# A nanobody against a Trypanozoon peptidylprolyl isomerase

The target, peptidylprolyl isomerase from Trypanozoon: MPLQYDIITKGTGPCPKAGDSVTVRAAGFFPDGRIFWPAKGGTESFSFRVGLGHVIRGWDEAVLQMPLGEKAKIAMTSEYAYGTKGFPEWGIEPGASLVFEMELVAIN

The starting nanobody (both chains are numbered sequentially): QVQLVESGGGLVQAGGSLRLSCAASGRTFRIRAIGWFRQAPGKEREIVGAISWSGRSTYYADSVRGRVTISRDYAQNTVYLQMNSLKPEDTAVYYCAALVFPAAPDPTYPEVYKYWGQGTQVTVSS

A model of the two together, with the target as the first chain:
């Protein structure tokens, strides 16, 4: 399964459309549960325009289906993340699968 | 949480050189990369180049290829943009910005950068 979406807190608002500016609160983990982001643990807010390839594919696809206010655990294979190259400077090895806990907090 | 301050801007003749500095302070352990952007009057902010916080990976826009070098001073938490062979079209306000978000596969988009400096003016006269 290249992208698995597991609801933690069900959202009731609209889903964003491609091109919308959204704000998410998120944390990133390796499959073994070690946090790789944020560096001090916890979560971090990030705003981006969804569906434009500015973020990894798994984020674009997951957020486009995420209702405002929803919190989910999103597991993705490397094809939906950083691929066979990875991003070793950020601790993401080639071929790494990633897990994110993500909450859609705003559609701007 | 991360503060960035650019310096080194000024007036320079075409063909000349200039080195800009970006001093980072605060919670610098959050930084994944520093990007240099520029904005000319009436134009959108555009990437000049970027360097990973480790200093091992760099990117340069085609418009400046071969004329700029980005480097990092680890002891001073400072990133430099060395610009050579300057042209009048390089005239712009230059900004440094910090990328703290690992899920951004394309660091050329300004919107993926969370923290920004105030900018420093570079003016290249003919």

All structures and outcomes described here were predicted by computation rather than measured.

## R30Y/S54T/Y109F

In predicted binding, the R30Y/S54T/Y109F mutant was impaired. In the starting nanobody, Arg30 of CDR1 formed a salt bridge with target Glu44, Ser54 of CDR2 hydrogen-bonded to target Glu89, and Tyr109 of CDR3 lay against target His54. Tyrosine cannot replace arginine's charge, but the mutant could not be placed reliably, so the cause remained open.

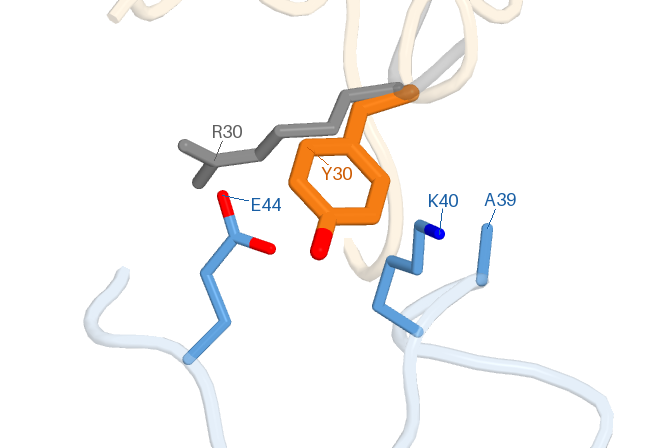
R30Y overlaid on the earlier pose near Ala39, Lys40 and Glu44, with the old side chain gray, the new one orange and target residues blue. In every panel, a dashed line is a polar contact in that particular model; the text follows the consensus of the predictions, so the two can differ.

## R56S/Y109L/V112A

Relative to the working design, still the starting sequence, R56S/Y109L/V112A was predicted to bind worse. Nanobody Arg56 had rested on target Glu89, Tyr109 on His54, and Val112 on Phe46 and His54. Each replacement was smaller and may have left a gap, although no dependable pose emerged to show this.

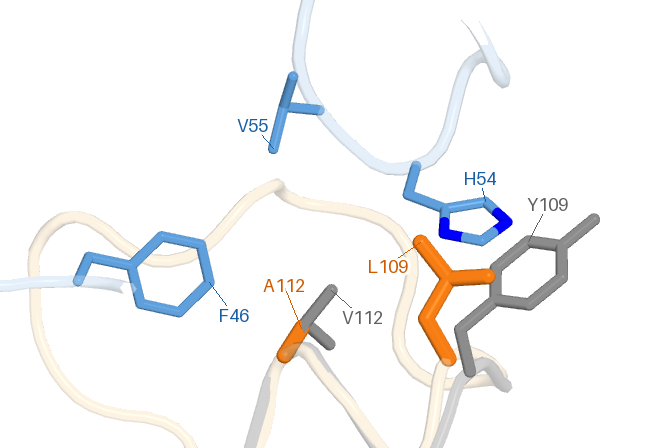
V112A and Y109L overlaid on the earlier pose, with target Phe46, His54 and Val55.

## S52A/Y109D

The S52A/Y109D mutant looked like a step backward in the predictions. It removed a CDR2 hydroxyl beside target Glu89 and replaced the ring against target His54 with a short carboxylate. Either change could have mattered, and the mutant's position on the target was uncertain.

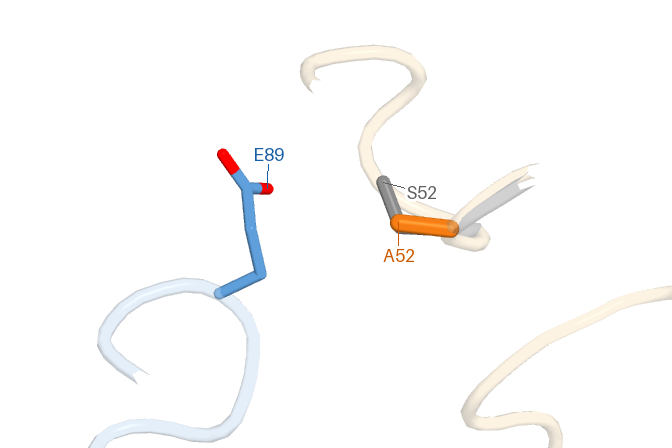
S52A overlaid on the earlier pose beside target Glu89.

## F29S/Y109R

The predicted binding outlook for F29S/Y109R was negative. Phe29 of CDR1 had covered target Ala39 and Lys40, a contact that serine is probably too small to reproduce, and a flexible cation replaced the ring beside target His54. No convincing complex was obtained.

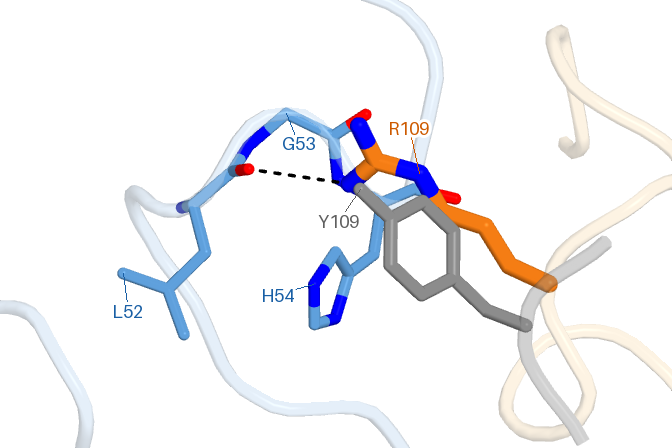
Y109R with target Leu52, Gly53 and His54.

## R30N/R56M/E111L

The computed effect of R30N/R56M/E111L on binding was unfavorable. The nanobody lost the charge that paired with target Glu44, the arginine beside Glu89, and the CDR3 carboxylate that hydrogen-bonded to His54. Loss of polar complementarity was a plausible explanation, but the mutant's pose was unresolved.

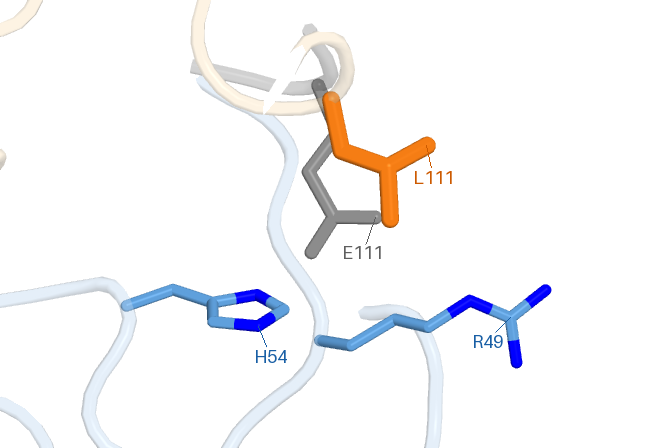
E111L with target Arg49 and His54.

## P105F

Modelled binding was impaired in the P105F mutant. Pro105 of CDR3 had fitted against target Val55 and Ile56. Phenylalanine is also hydrophobic, but it is much larger and lacks proline's restraint on the backbone. Crowding or a change in loop shape may explain why this mutation alone left the pose in doubt.

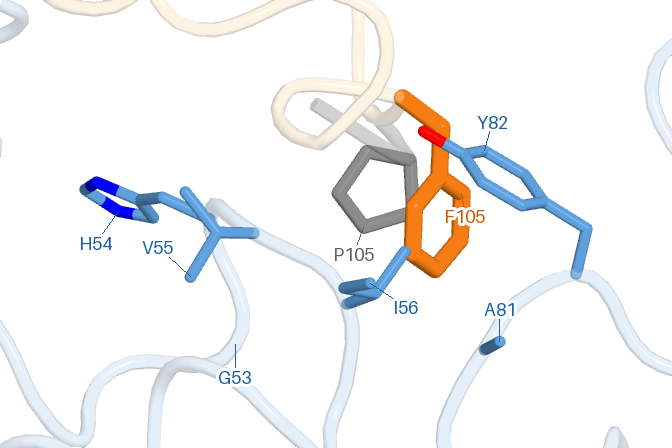
P105F with target His54, Val55, Ile56 and Tyr82.

## F101L/Y109E

Compared with the working design, F101L/Y109E was expected to bind worse. Phe101 of CDR3 had occupied a hydrophobic pocket formed by target Trp37, Phe46, Val55 and Trp59. The mutant had no trustworthy pose, and because Tyr109 was also replaced, it did not establish that the pocket required an aromatic ring.

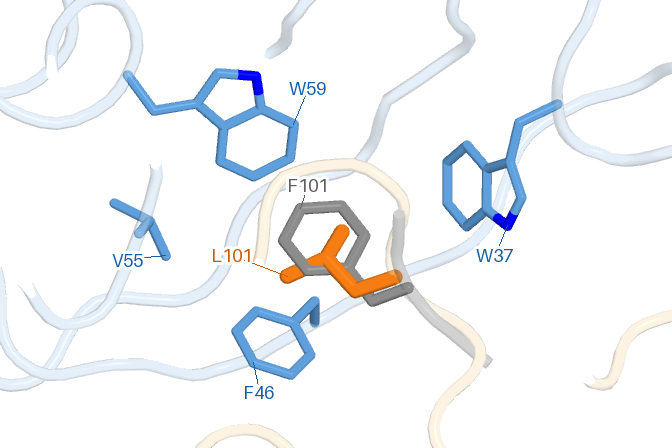
F101L with target Trp37, Phe46, Val55 and Trp59.

## F101N/P107F

The F101N/P107F mutant looked like an improvement in the predictions and became the working design. The smaller Asn101 still touched target Phe46 and Trp59, but no longer Trp37 or Val55. Further along CDR3, Pro107 had made no consistent contact, whereas Phe107 reached target Phe87.

Nanobody Val100 and Pro102 also gained contact with target Phe46, although Ala103 lost its backbone hydrogen bond to Tyr82. The new aromatic pairing may have offset the loss of a ring from the pocket, but neither mutation was tested alone.

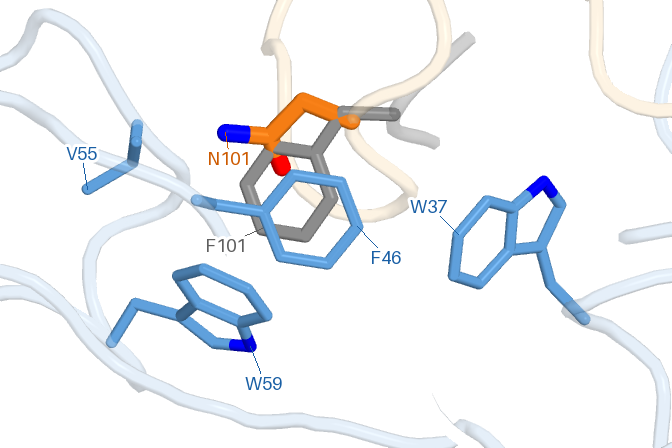
F101N with target Trp37, Phe46, Val55 and Trp59.

## L99V/V100I/E111D

The predicted outlook for L99V/V100I/E111D was strongly positive, and all three CDR3 mutations were carried forward. Val99 gave up the contact that Leu99 had made with target Trp90. Ile100 remained against target Trp37 and Phe46 and reached Glu44, though without valine's backbone hydrogen bond to Trp37.

Asp111 preserved glutamate's contacts with target Phe48 and Arg49 and its hydrogen bond to His54, while adding packing on His54 and a hydrogen bond to the Arg49 backbone. The shorter acid may have suited this site better, but its share of the gain was not isolated.

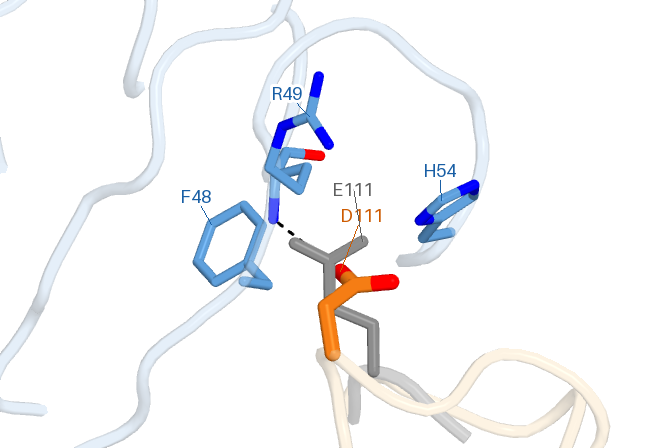
E111D with target Phe48, Arg49 and His54.

## S52D

The computed effect of S52D on binding was roughly neutral, and the mutation was not kept. Nanobody Ser52 had hydrogen-bonded to target Glu89. Asp52 put a like charge there instead, and neighboring Ser54 lost its contacts with Glu89 too. The contacts did not explain this tolerance, which suggested that this CDR2 patch contributed little.

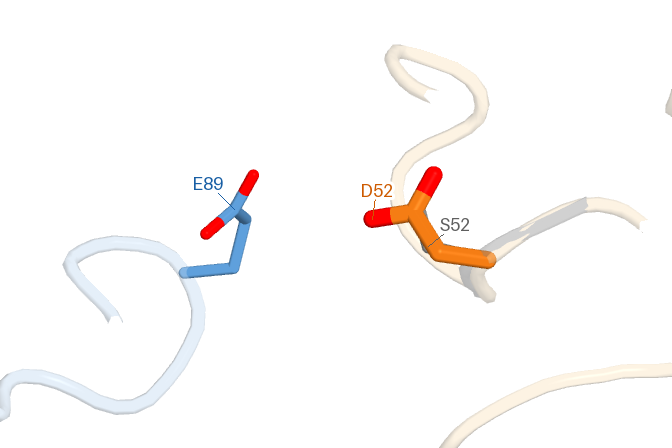
S52D beside target Glu89.

## R32W

Predicted binding was essentially unchanged in the R32W mutant, which was also set aside. Arg32 of CDR1 had lain against target Trp37 and Trp90. The indole kept Trp90 and exchanged Trp37 for Phe87 and Glu89, while nanobody Asp111 lost contact with target Phe48. Gains and losses apparently balanced.

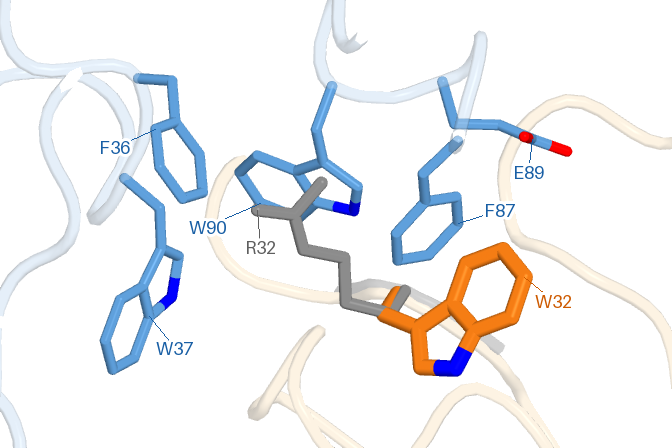
R32W with target Trp37, Phe87, Glu89 and Trp90.

## R30V/K114R

Relative to the working design, R30V/K114R was predicted to bind far worse. Nanobody Arg30 and Lys114, the latter in CDR3, had both formed salt bridges with target Glu44. Arg30 had also touched Trp37 and Pro38 and hydrogen-bonded to the Gly41 backbone, while Lys114 hydrogen-bonded to Ser45.

Val30 only grazed Glu44, and Arg114, despite retaining the charge, scarcely reached Ser45. A new salt bridge from nanobody Arg27 to Glu44 did not compensate, suggesting that the placement of charge mattered as well as its presence.

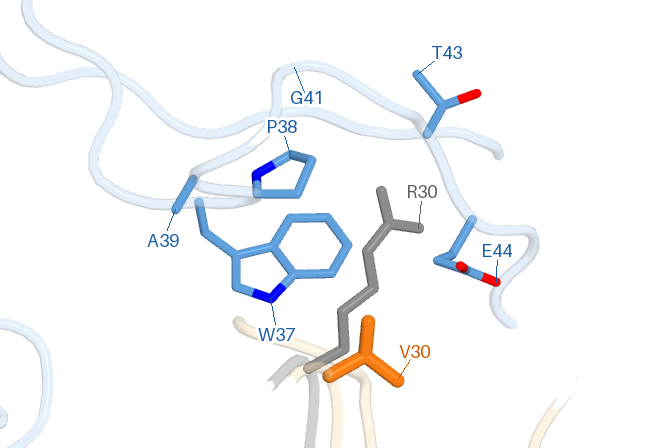
R30V with target Trp37, Pro38, Gly41 and Glu44.

## S57K/K114Y/Y115E

The S57K/K114Y/Y115E mutant looked like a large step backward in the predictions. In CDR2, Lys57 merely touched target Glu89, to which serine had hydrogen-bonded. Tyr114 left target Glu44 and Ser45 for Phe48, Arg49 and His54, and Glu115 lost the hydrogen bond that Tyr115 had made to Glu44.

The nanobody shifted on the target. Removing a cation and adding an anion near Glu44 probably contributed, though the mutations could not be separated.

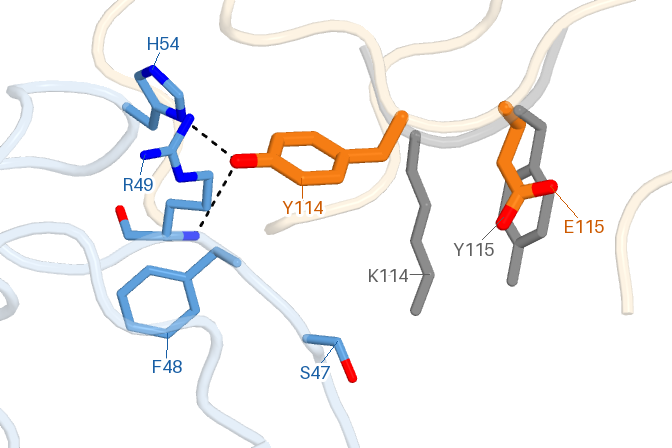
K114Y and Y115E near target Phe48, Arg49 and His54, with the old nanobody overlaid on the new pose.

## Y109N

The predicted outlook for Y109N was strongly negative. Nanobody Tyr109 had packed against target His54, which the small amide hardly touched. The pose moved: Ile100 lost target Glu44 and Phe46, and Asn101 lost Trp59, although it gained a hydrogen bond to the His54 backbone.

This single mutation suggested that Tyr109 helped to seat the whole of CDR3. Every earlier mutant that replaced it had also fared worse, even with phenylalanine, though always alongside other changes.

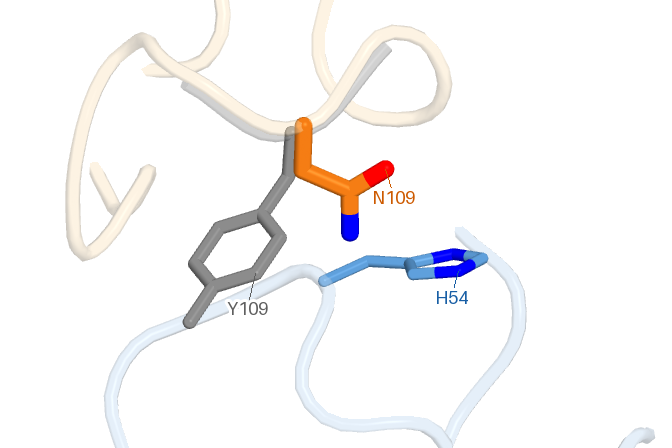
Y109N beside target His54, with the old nanobody overlaid on the new pose.

## I100V/D111E/V112L

The computed effect of I100V/D111E/V112L on binding was highly unfavorable. Two mutations restored starting residues, and the third enlarged nanobody Val112, which lay against target His54. Longer side chains at both 111 and 112 may have crowded the histidine and disturbed the hydrogen bond to the target's Arg49 backbone, but the model offered no reliable pose to confirm it.

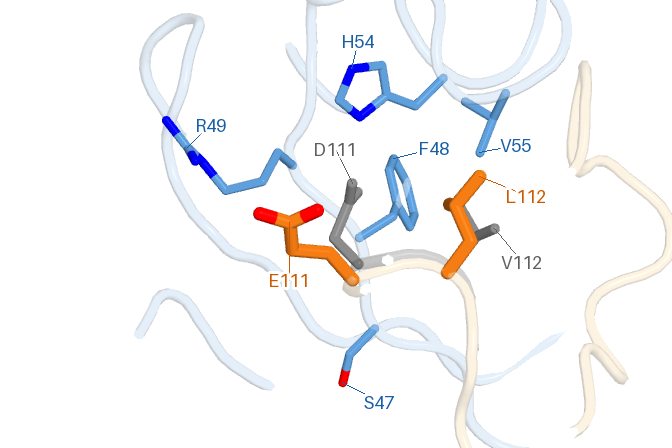
D111E and V112L overlaid on the earlier pose, with target Phe48, Arg49 and His54.

## Y109D/V112S/K114D

In predicted binding, the Y109D/V112S/K114D mutant was severely impaired. Nanobody Tyr109 and Val112 had both rested on target His54, and Lys114 had engaged Glu44 and Ser45. None of the replacements maintained contact, and the pose shifted. The mutant probably suffered from reduced packing, from charge reversal near Glu44, or from both.

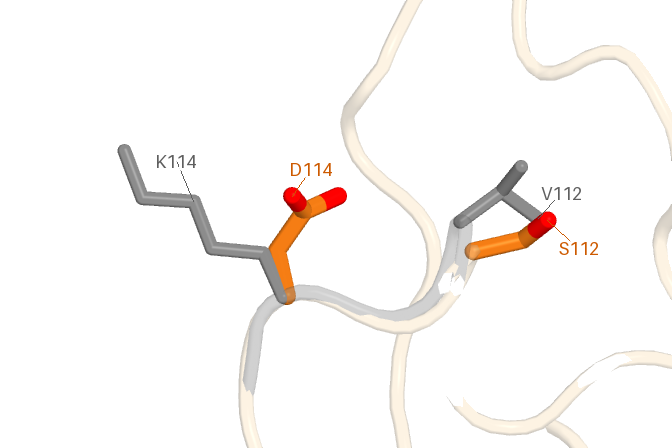
K114D and V112S, with the old nanobody overlaid on the new pose and no target residue close enough to be drawn.

## I100S

Compared with the working design, I100S was predicted to bind better, and it was retained. Ile100 of CDR3 had packed against target Trp37, Glu44 and Phe46. Ser100 instead hydrogen-bonded to Glu44 and restored the backbone hydrogen bond to Trp37, while nanobody Pro102 gained contact with target Phe36.

Beside a carboxylate, a small hydrogen-bond donor apparently served better than a branched hydrocarbon. The earlier gain that accompanied V100I therefore need not have come from greater bulk.

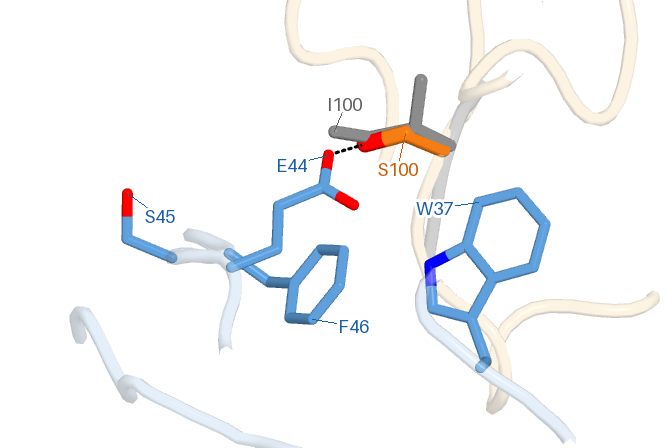
I100S with target Trp37, Glu44, Ser45 and Phe46.

## The final design

The best design overall carried L99V/V100S/F101N/P107F/E111D, all in CDR3. It was predicted to bind far better than the starting nanobody, and its interface was modelled with confidence.

Its sequence: QVQLVESGGGLVQAGGSLRLSCAASGRTFRIRAIGWFRQAPGKEREIVGAISWSGRSTYYADSVRGRVTISRDYAQNTVYLQMNSLKPEDTAVYYCAAVSNPAAPDFTYPDVYKYWGQGTQVTVSS

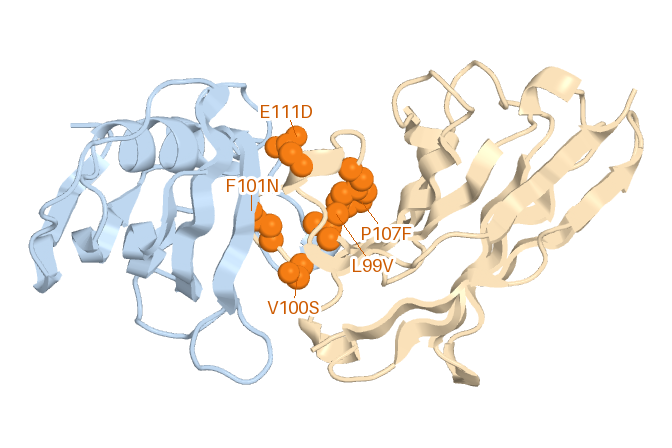
The final complex, with the target pale blue, the nanobody pale orange and the side chains that differ from the start as orange spheres.

## What the target asks of a binder

The predictions favored a CDR3 with compact residues against the target's hydrophobic pocket. Nanobody Asn101, Pro102, Ala103 and Pro105 together covered target Phe36, Trp37, Phe46, Ile56 and Trp59, with backbone hydrogen bonds from Pro102 to Tyr82 and from Ala103 to Ile56. An aromatic ring at 107, introduced together with Asn101, met target Phe87 and Trp90.

Around target His54, the favored residues were tyrosine at 109, valine at 112 and a short acid at 111 that also reached the Arg49 backbone. Target Glu44 was best served by a small hydroxyl donor at 100 and lysine at 114, with Arg30 alongside. Nanobody positions 32 and 52 each tolerated a substitution without benefit.

The predictions argued against replacing Tyr109 or putting a bulky ring at 105. Less directly, since the evidence came from combined mutations, they also disfavored lengthening residues 111 and 112, altering Arg30 or Lys114, and bringing negative charge toward target Glu44.